# Changing a nanobody against a PaaI family thioesterase

The target is a PaaI family thioesterase from an unclassified Paraburkholderia.

Target sequence: MYFRKSERGHVVGMYVREAHRNLGQMMHGGAVCMLADTAITWASKYSRQPAVRVLTTGLTVNFMGNAEPGDWVEAHVDVLRSGKRVIFSDCRIWANAKCIAQASGQFQVMGEIDS

Starting nanobody, numbered sequentially along the chain: QVQLVESGGGLVQSGDSLRLSCTASGRISSFNVLGWYRQAPGKRRELVADIFSNGDTNYADSVKGRFTISRDNTKDTVYLQMNSLKPEDTAVYYCNAKDHRLYQGYWGKGTQVTVSS

Predicted starting complex, target first:
């Protein structure tokens, strides 16, 4: 996956591969969920310095559209609150600048990551 | 209703430079991401470059070091400076704006760039 900075979080992107295809020849909903989980978790862990270990306690994904094999898809993550015990983040997933999903995540802080 | 209008496309020779402009009917400072995409005949539309509201930029590997995206909020315009153009850069180039709050993307109608060998 490819990472880059954004205004309030991280951008994680991937190309849709044939293995991500559902029966309707579109990006599988499970692959969308995996991108969302990866992106939101990453942004939440690194939402502050030093970075923290987190445990996912909730993930919701709302599907709005589709992507096809060969499309570039990317999650734009916004860390909504980075609290001492709980982090809330969401993302919007874009395929060729069409929003295909929105996701929200809740994470329990498990401690700091030593670097 | 935001309208995006591209300009600056044309026919050029390999190695030439070209600067694309995209002017918005609304304030571009209100968008989270502004970008340029391109579509060559028989290919899917691909991201070329984008710029975030905080100034961060991203480029496709095929254009890194040759293309530069920039914005001028006072003119509500985003630019793509394309240097060392190659025939492989031949495509219709589209301007895009993303509003993360409204989950809405806006497209321009595109401008043709043709690079002859």
């Amino acid at each position: 996956m490819y990472f880059r900075k954004s205004e309030r979080g991280h951008v994680v992107g991937m190309y849709v591969r044939e293995a991500h295809r559902n029966l309707g020849q579109m990006m599988h909903g499970g692959a969308v969920c995996m991108l969302a989980d990866t992106a939101i978790t990453w942004a939440s862990k690194y939402s502050r310095q030093p970075a923290v270990r987190v445990l996912t306690t909730g993930l919701t994904v709302n599907f709005m559209g589709n992507a096809e094999p060969g499309d570039w898809v990317e999650a734009h993550v916004d860390v909504l609150r980075s609290g001492k015990r709980v982090i809330f983040s969401d993302c919007r997933i874009w395929a060729n600048a069409k929003c295909i999903a929105q996701a929200s995540g809740q994470f329990q802080v498990m401690g700091e990551i030593d670097s | 209703q935001v309208q995006l209008v591209e300009s600056g496309g044309g026919l050029v020779q390999s190695g030439d430079s070209l600067r694309l402009s995209c002017t918005a009917s609304g304030r571009i400072s209100s968008f989270n991401v502004l970008g340029w995409y391109r579509q060559a005949p028989g290919k899917r539309r691909e991201l070329v470059a984008d710029i975030f509201s905080n100034g961060d930029t991203n480029y496709a590997d095929s254009v890194k070091g040759r293309f530069t995206i920039s914005r001028d909020n006072t003119k509500d315009t985003v630019y793509l400076q394309m240097n060392s153009l190659k025939p492989e850069d031949t495509a219709v180039y589209y301007c895009n704006a993303k509003d993360h709050r409204l989950y809405q993307g806006y497209w321009g109608k595109g401008t043709q760039v043709t690079v002859s060998s």

Every structure and outcome here is a computed prediction, not a measurement.

## Design 1

Q: The nanobody's N58, in CDR2, rests against target R4. In CDR3, K98 contacts target W94 and A97, and Y103 contacts target R92, C99 and Q102. What does N58F+K98I+Y103P do?

A: Predicted binding is reduced, and no reliable pose emerges. Proline removes a broad ring and constrains the loop, but any of the changes could be responsible.

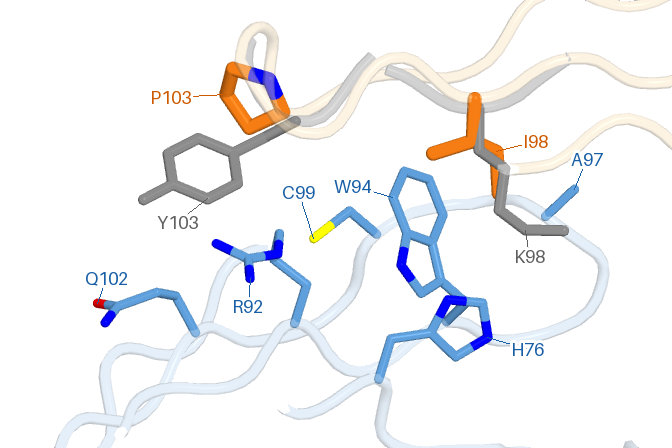
Y103P and K98I on the parent's pose near target R92, W94 and C99, with old side chains gray, new ones orange and target residues blue. Each close-up shows one of several predicted models, with close polar atoms joined by dashes; the text goes by what most predictions agree on, which may be fewer bonds.

## Design 2

Q: In CDR2, S53 hydrogen-bonds to target E7 and N58 meets target R4, while CDR3's D99 grazes target W94. How does S53E+N58R+D99W fare?

A: It underperforms in silico and cannot be placed with confidence. Repulsion is plausible, since E53 would face a glutamate and R58 an arginine.

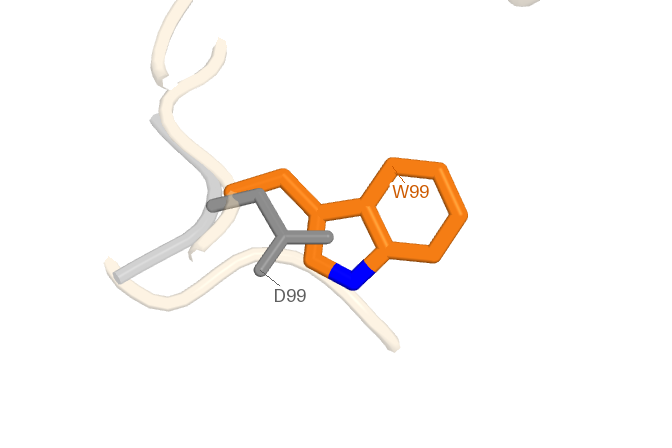
D99W on the parent's pose, with no target residue close enough to draw.

## Design 3

Q: CDR3's H100 hydrogen-bonds to target H76 and lies against target R92 and W94. What happens with H100Q alone?

A: The modelled interface deteriorates, leaving no dependable pose. Glutamine can also form hydrogen bonds, so polarity alone is apparently not enough here.

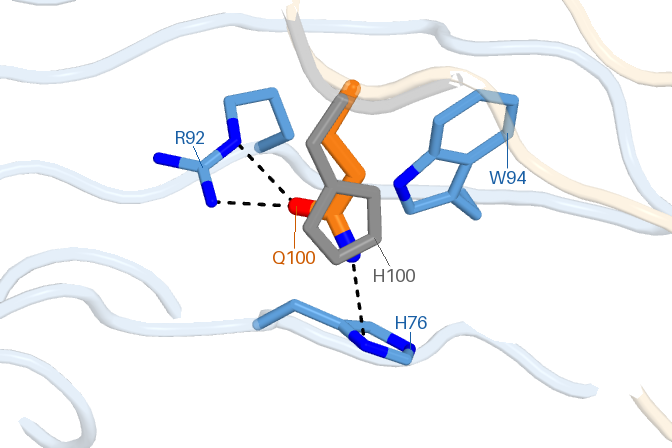
H100Q beside target H76, R92 and W94.

## Design 4

Q: CDR2's N54 bonds to the backbone of target S6 and touches target E7; H100 sits among target H76, R92 and W94. What about N54S+H100D?

A: Predicted binding is essentially unchanged, so the parent stays. D100 hydrogen-bonds to target H76 and W94 and forms a salt bridge with R92. However, S54 loses the backbone bond and the nanobody's F52 leaves target H76, so gains and losses may cancel.

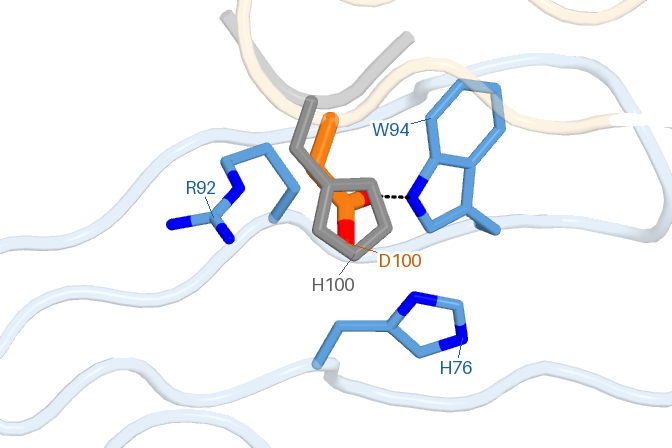
H100D with target H76, R92 and W94.

## Design 5

Q: S53 and N54 bond to target E7 and S6, and K98 leans on target W94 and A97. Where does S53G+N54L+K98H lead?

A: To reduced predicted binding and an uncertain pose. Neither glycine nor leucine has a side chain that can keep those CDR2 hydrogen bonds, though K98H may also contribute.

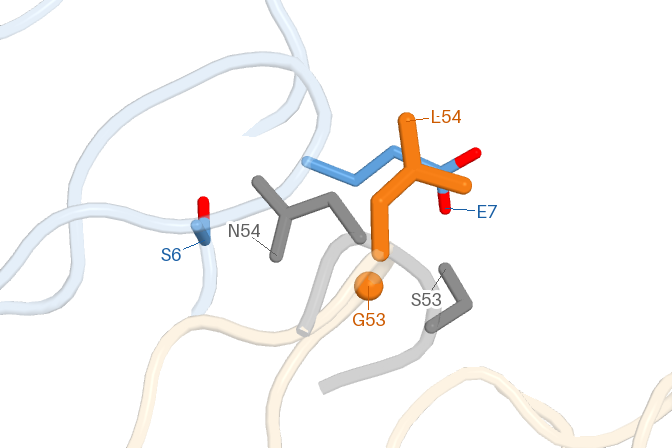
N54L and S53G on the parent's pose, near target S6 and E7.

## Design 6

Q: CDR2's F52 covers target R4, S6, V11 and H76. D99 brushes target W94, and Y103 meets target R92, C99 and Q102. What follows from F52S+D99E+Y103K?

A: The design underperforms in silico, with no trustworthy pose. Losing both aromatic rings probably costs packing, and K103 would bring positive charge near target R92.

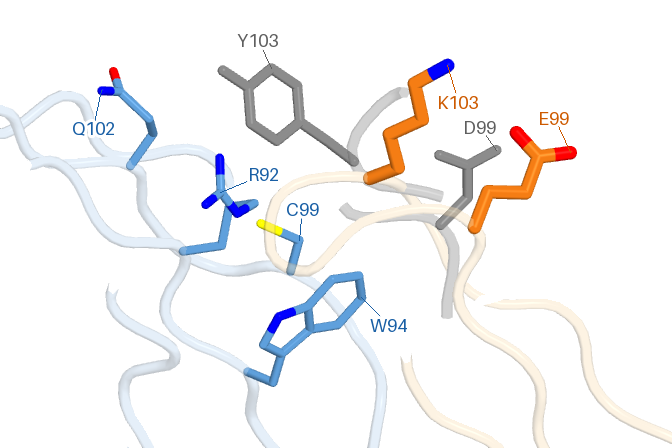
Y103K and D99E on the parent's pose, near target R92, W94, C99 and Q102.

## Design 7

Q: CDR2's D50 forms a salt bridge with target R4 but lies near the like-charged target E74. N58 touches target R4, and H100 bonds to target H76. What does D50Q+N58F+H100D do?

A: The modelled interface improves greatly, and this becomes the parent. Q50 hydrogen-bonds to target E74, F58 spreads over target R4, K5, S6 and W72, and D100 engages target H76, W94 and R92 as in design 4.

The pose shifts: framework L47 reaches target W72 and N54 bonds to target H10, while S53 and N54 release target E7. Broader packing and a well-matched carboxylate may both help, but no change is isolated.

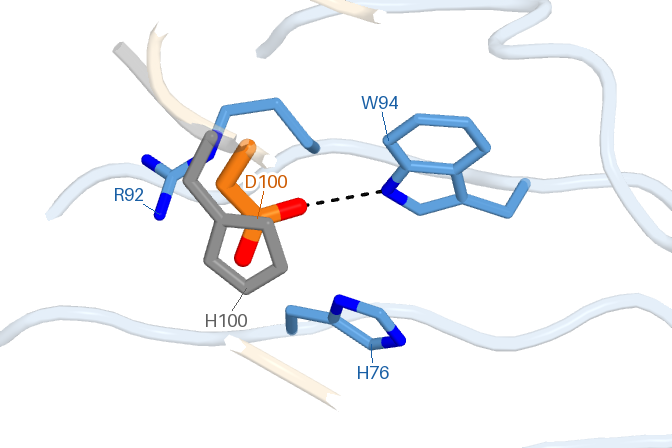
H100D among target H76, R92 and W94.

## Design 8

Q: D100 now links target H76, R92 and W94. Also in CDR3, Y103 rests on target R92 and C99, and G105 skims target W94 and A97. How does D100G+Y103W+G105P compare?

A: Predicted binding is sharply reduced, and the pose is unresolved. Glycine cannot make the carboxylate's bonds, and the added ring bulk and proline may distort the loop.

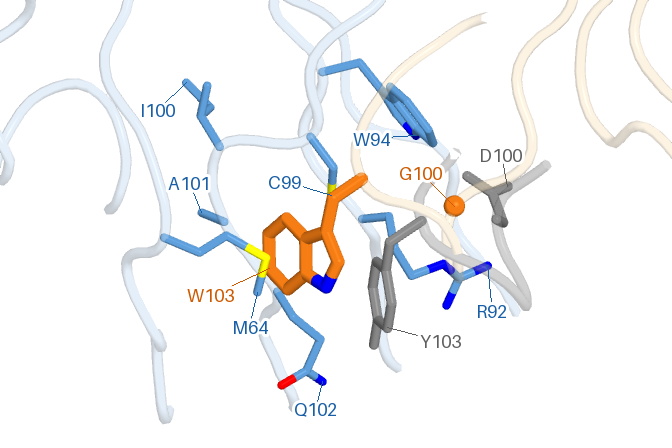
Y103W and D100G on the parent's pose, near target M64, R92, W94 and C99.

## Design 9

Q: F58 covers target R4 to S6 and W72. K98 pairs with target E74, contacts target H76 and W94, and bonds to target N96's backbone. D100 bridges to target R92. What about F58V+K98R+D100N?

A: It underperforms badly in silico and yields no credible pose. The changes look mild, but valine shortens the reach, arginine reshapes the charged tip and asparagine removes a charge. Their effects cannot be separated.

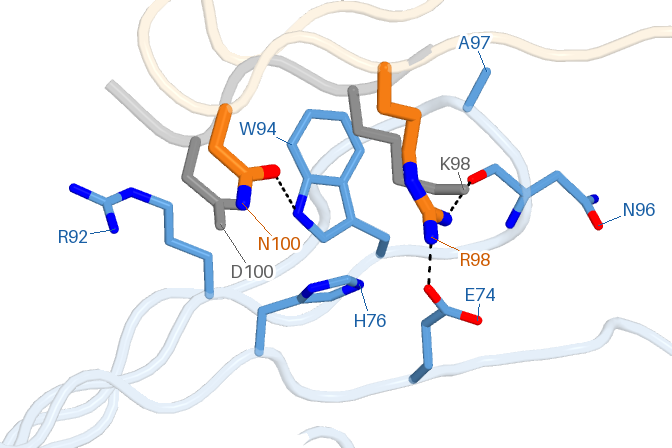
K98R and D100N near target E74, H76, R92, W94 and N96.

## Design 10

Q: CDR2's D56 hydrogen-bonds to target S6 and the target backbone from E7 to H10, while Y103 lies on target R92 and C99. What does D56N+Y103S bring?

A: A severe deterioration of the modelled interface, with no settled pose. A carboxylate suits a loop presenting backbone NH groups, and asparagine probably fills that role less well. Serine also gives up the tyrosine's packing.

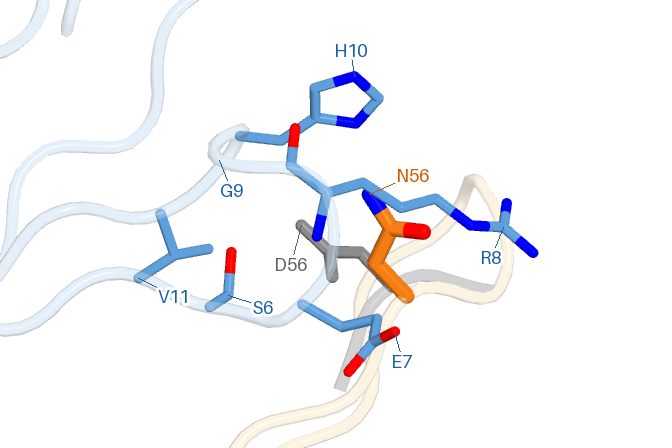
D56N on the parent's pose, beside the target stretch from S6 to V11.

## Design 11

Q: F58 lies across target R4, K5, S6 and W72. What happens with F58L alone?

A: Predicted binding is improved, and L58 is carried forward. Leucine keeps only target S6 and W72, but the nanobody's L47 gains a backbone hydrogen bond to target Y15. D56 gains contact with target H10 as N54 loses its packing there. The smaller hydrophobic side chain may let its neighbours settle better.

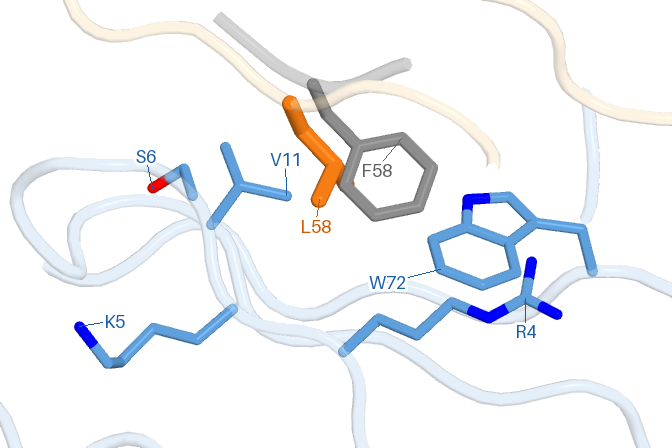
F58L with target R4, K5, S6 and W72.

## Design 12

Q: CDR1's L34 has no steady target contact, and Q50 hydrogen-bonds to target E74. How does L34V+Q50D fare?

A: It outperforms the parent in silico and replaces it. V34 also makes no steady contact, and D50 again sits near the negative charge of target E74. These contacts do not explain the gain, but they suggest that Q50 was not essential to design 7's advance.

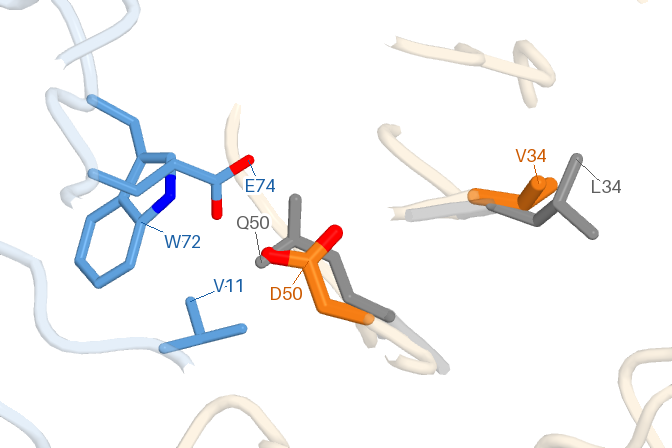
Q50D and L34V, with target V11, W72 and E74.

## Design 13

Q: F52 rests on target H10 and V11, D56 grips the target loop from S6 to H10, and Y103 meets target M64, R92 and C99. What does F52T+D56Y+Y103N do?

A: The modelled interface deteriorates, and the pose moves. T52 makes only glancing contact, Y56 turns to target R4 and K5, and N103 bonds to target R92 while touching C99. D50 regains its salt bridge to target R4, but framework contacts with target W72 and Y15 disappear. The new contacts apparently cannot replace the old ones.

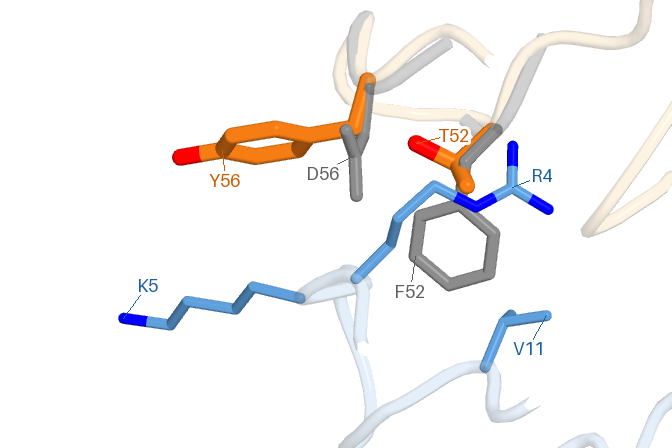
D56Y and F52T near target R4, K5 and V11, with the parent laid onto the new pose.

## Design 14

Q: L58 now contacts target R4, K5, S6 and W72, and K98 reaches target E74, H76, W94 and N96. What comes of L58N+K98R?

A: Predicted binding is greatly reduced, with no convincing pose. Asparagine may cover target W72 poorly, and arginine may not fit lysine's site despite its matching charge. Neither is tested alone.

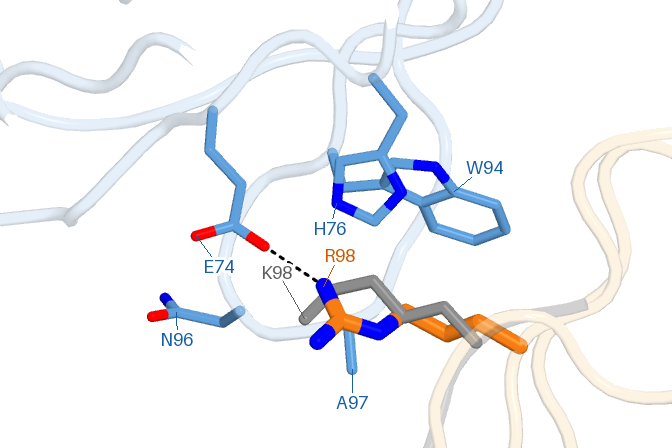
K98R near target E74, H76, W94 and N96.

## Design 15

Q: D56 bonds along the target's S6 to H10 loop, and Y103 covers target M64, R92 and C99. How does D56S+Y103R compare?

A: It underperforms by a wide margin in silico. S56 only grazes target S6, and R103 touches target M64, C99 and Q102 but not R92. The nanobody's F52 and N54 also lose contacts with the target loop, suggesting that D56 helps hold CDR2 in place.

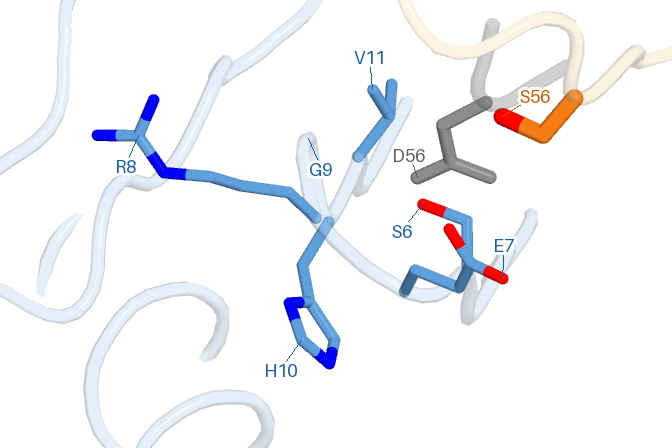
D56S beside target S6 through V11.

## Design 16

Q: Within CDR2, F52 touches target H10 and V11, D56 holds the S6 to H10 loop, and L58 spans target R4 to S6 and W72. What about F52W+D56S+L58Y?

A: The modelled interface deteriorates markedly. W52 contacts target V11 and H76, S56 hardly reaches the loop, and Y58 keeps only target R4. D50 pairs with target R4, but framework contacts with target W72 and Y15 are lost. Larger rings do not seem to compensate for the missing hydrogen bonds.

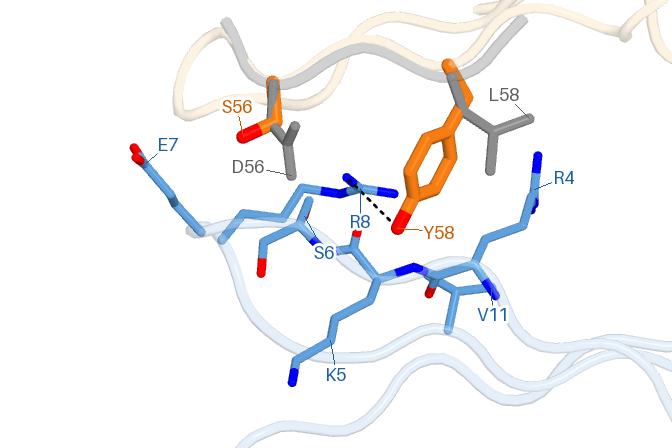
D56S and L58Y near target R4 through R8, with the parent laid onto the new pose.

## Design 17

Q: D100 hydrogen-bonds to target H76 and W94 and lies against R92, while CDR3's Y106 brushes target A97. What does D100K+Y106W do?

A: Predicted binding is strongly reduced. K100 touches only target R92, W106 has no steady contact, and contacts with target Y15, H10 and R8 are lost elsewhere. Lysine cannot accept the hydrogen bonds and faces a like charge, making it the likelier cause.

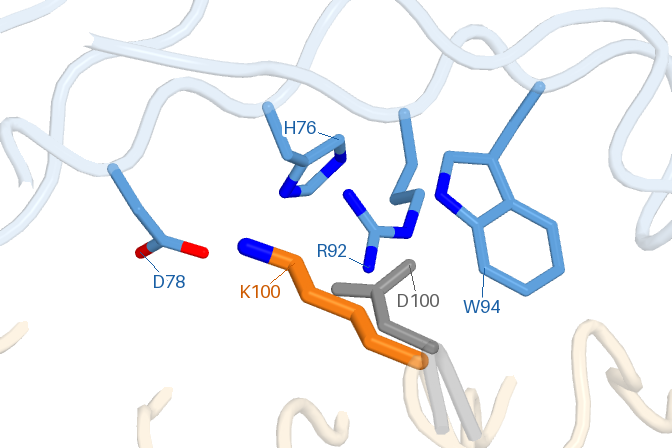
D100K near target H76, D78, R92 and W94.

## Design 18

Q: CDR2's G55 just reaches target R8, and Y103 lies on target M64, R92 and C99. How does G55Y+Y103H fare?

A: It heavily underperforms the parent in silico. H103 keeps the same partners and Y55 finds no steady one, while D56 loses packing on target S6 and K98 loses its bond to target N96. Replacing glycine may strain the CDR2 turn, though the contacts do not settle the cause.

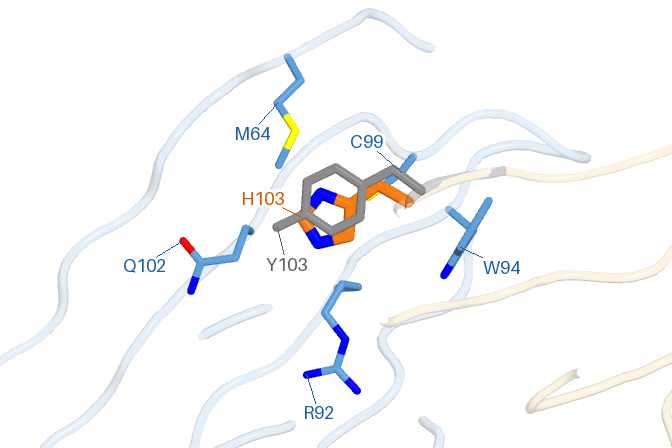
Y103H with target M64, R92 and C99.

## What this target wants

Design 12 is the best overall, with a confidently modelled interface and predicted binding far above the start. Its net changes are L34V+N58L+H100D.

Final nanobody: QVQLVESGGGLVQSGDSLRLSCTASGRISSFNVVGWYRQAPGKRRELVADIFSNGDTLYADSVKGRFTISRDNTKDTVYLQMNSLKPEDTAVYYCNAKDDRLYQGYWGKGTQVTVSS

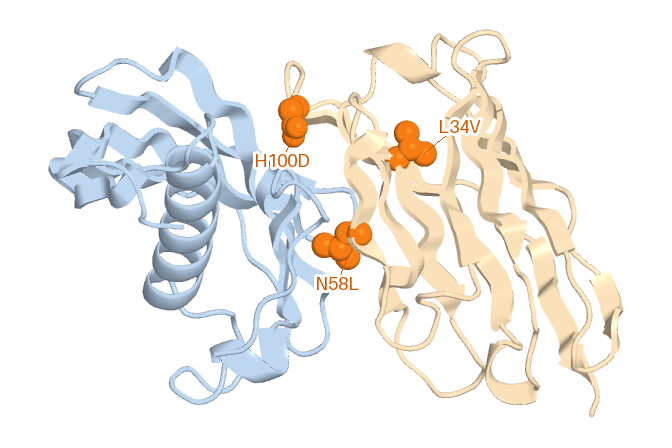
The final complex, with the target pale blue, the nanobody pale orange and side chains that differ from the start as orange spheres.

In CDR2, the predictions favor aspartate at 56 to grip the target's S6 to H10 loop, supported by N54 and the T57 backbone. They favor F52 against target H10 and V11, and a medium-sized hydrophobic residue at 58 beside target W72, where leucine directly outperforms phenylalanine.

In CDR3, they favor lysine at 98 for target E74 and N96, a short acidic side chain at 100 among target H76, R92 and W94, and tyrosine at 103 over target M64, R92 and C99. The framework completes the interface: Y37 and L47 meet target W72, R44 pairs with target D71, and W107 rests on target N96 and A97.

The predictions disfavor replacing D56, K98 or Y103, putting glutamine or positive charge at 100, and adding bulk at 55. Most of these warnings come from combined changes, so individual blame is uncertain. They also give no reason to remove D50, whose nearby like charge is tolerated in the best design.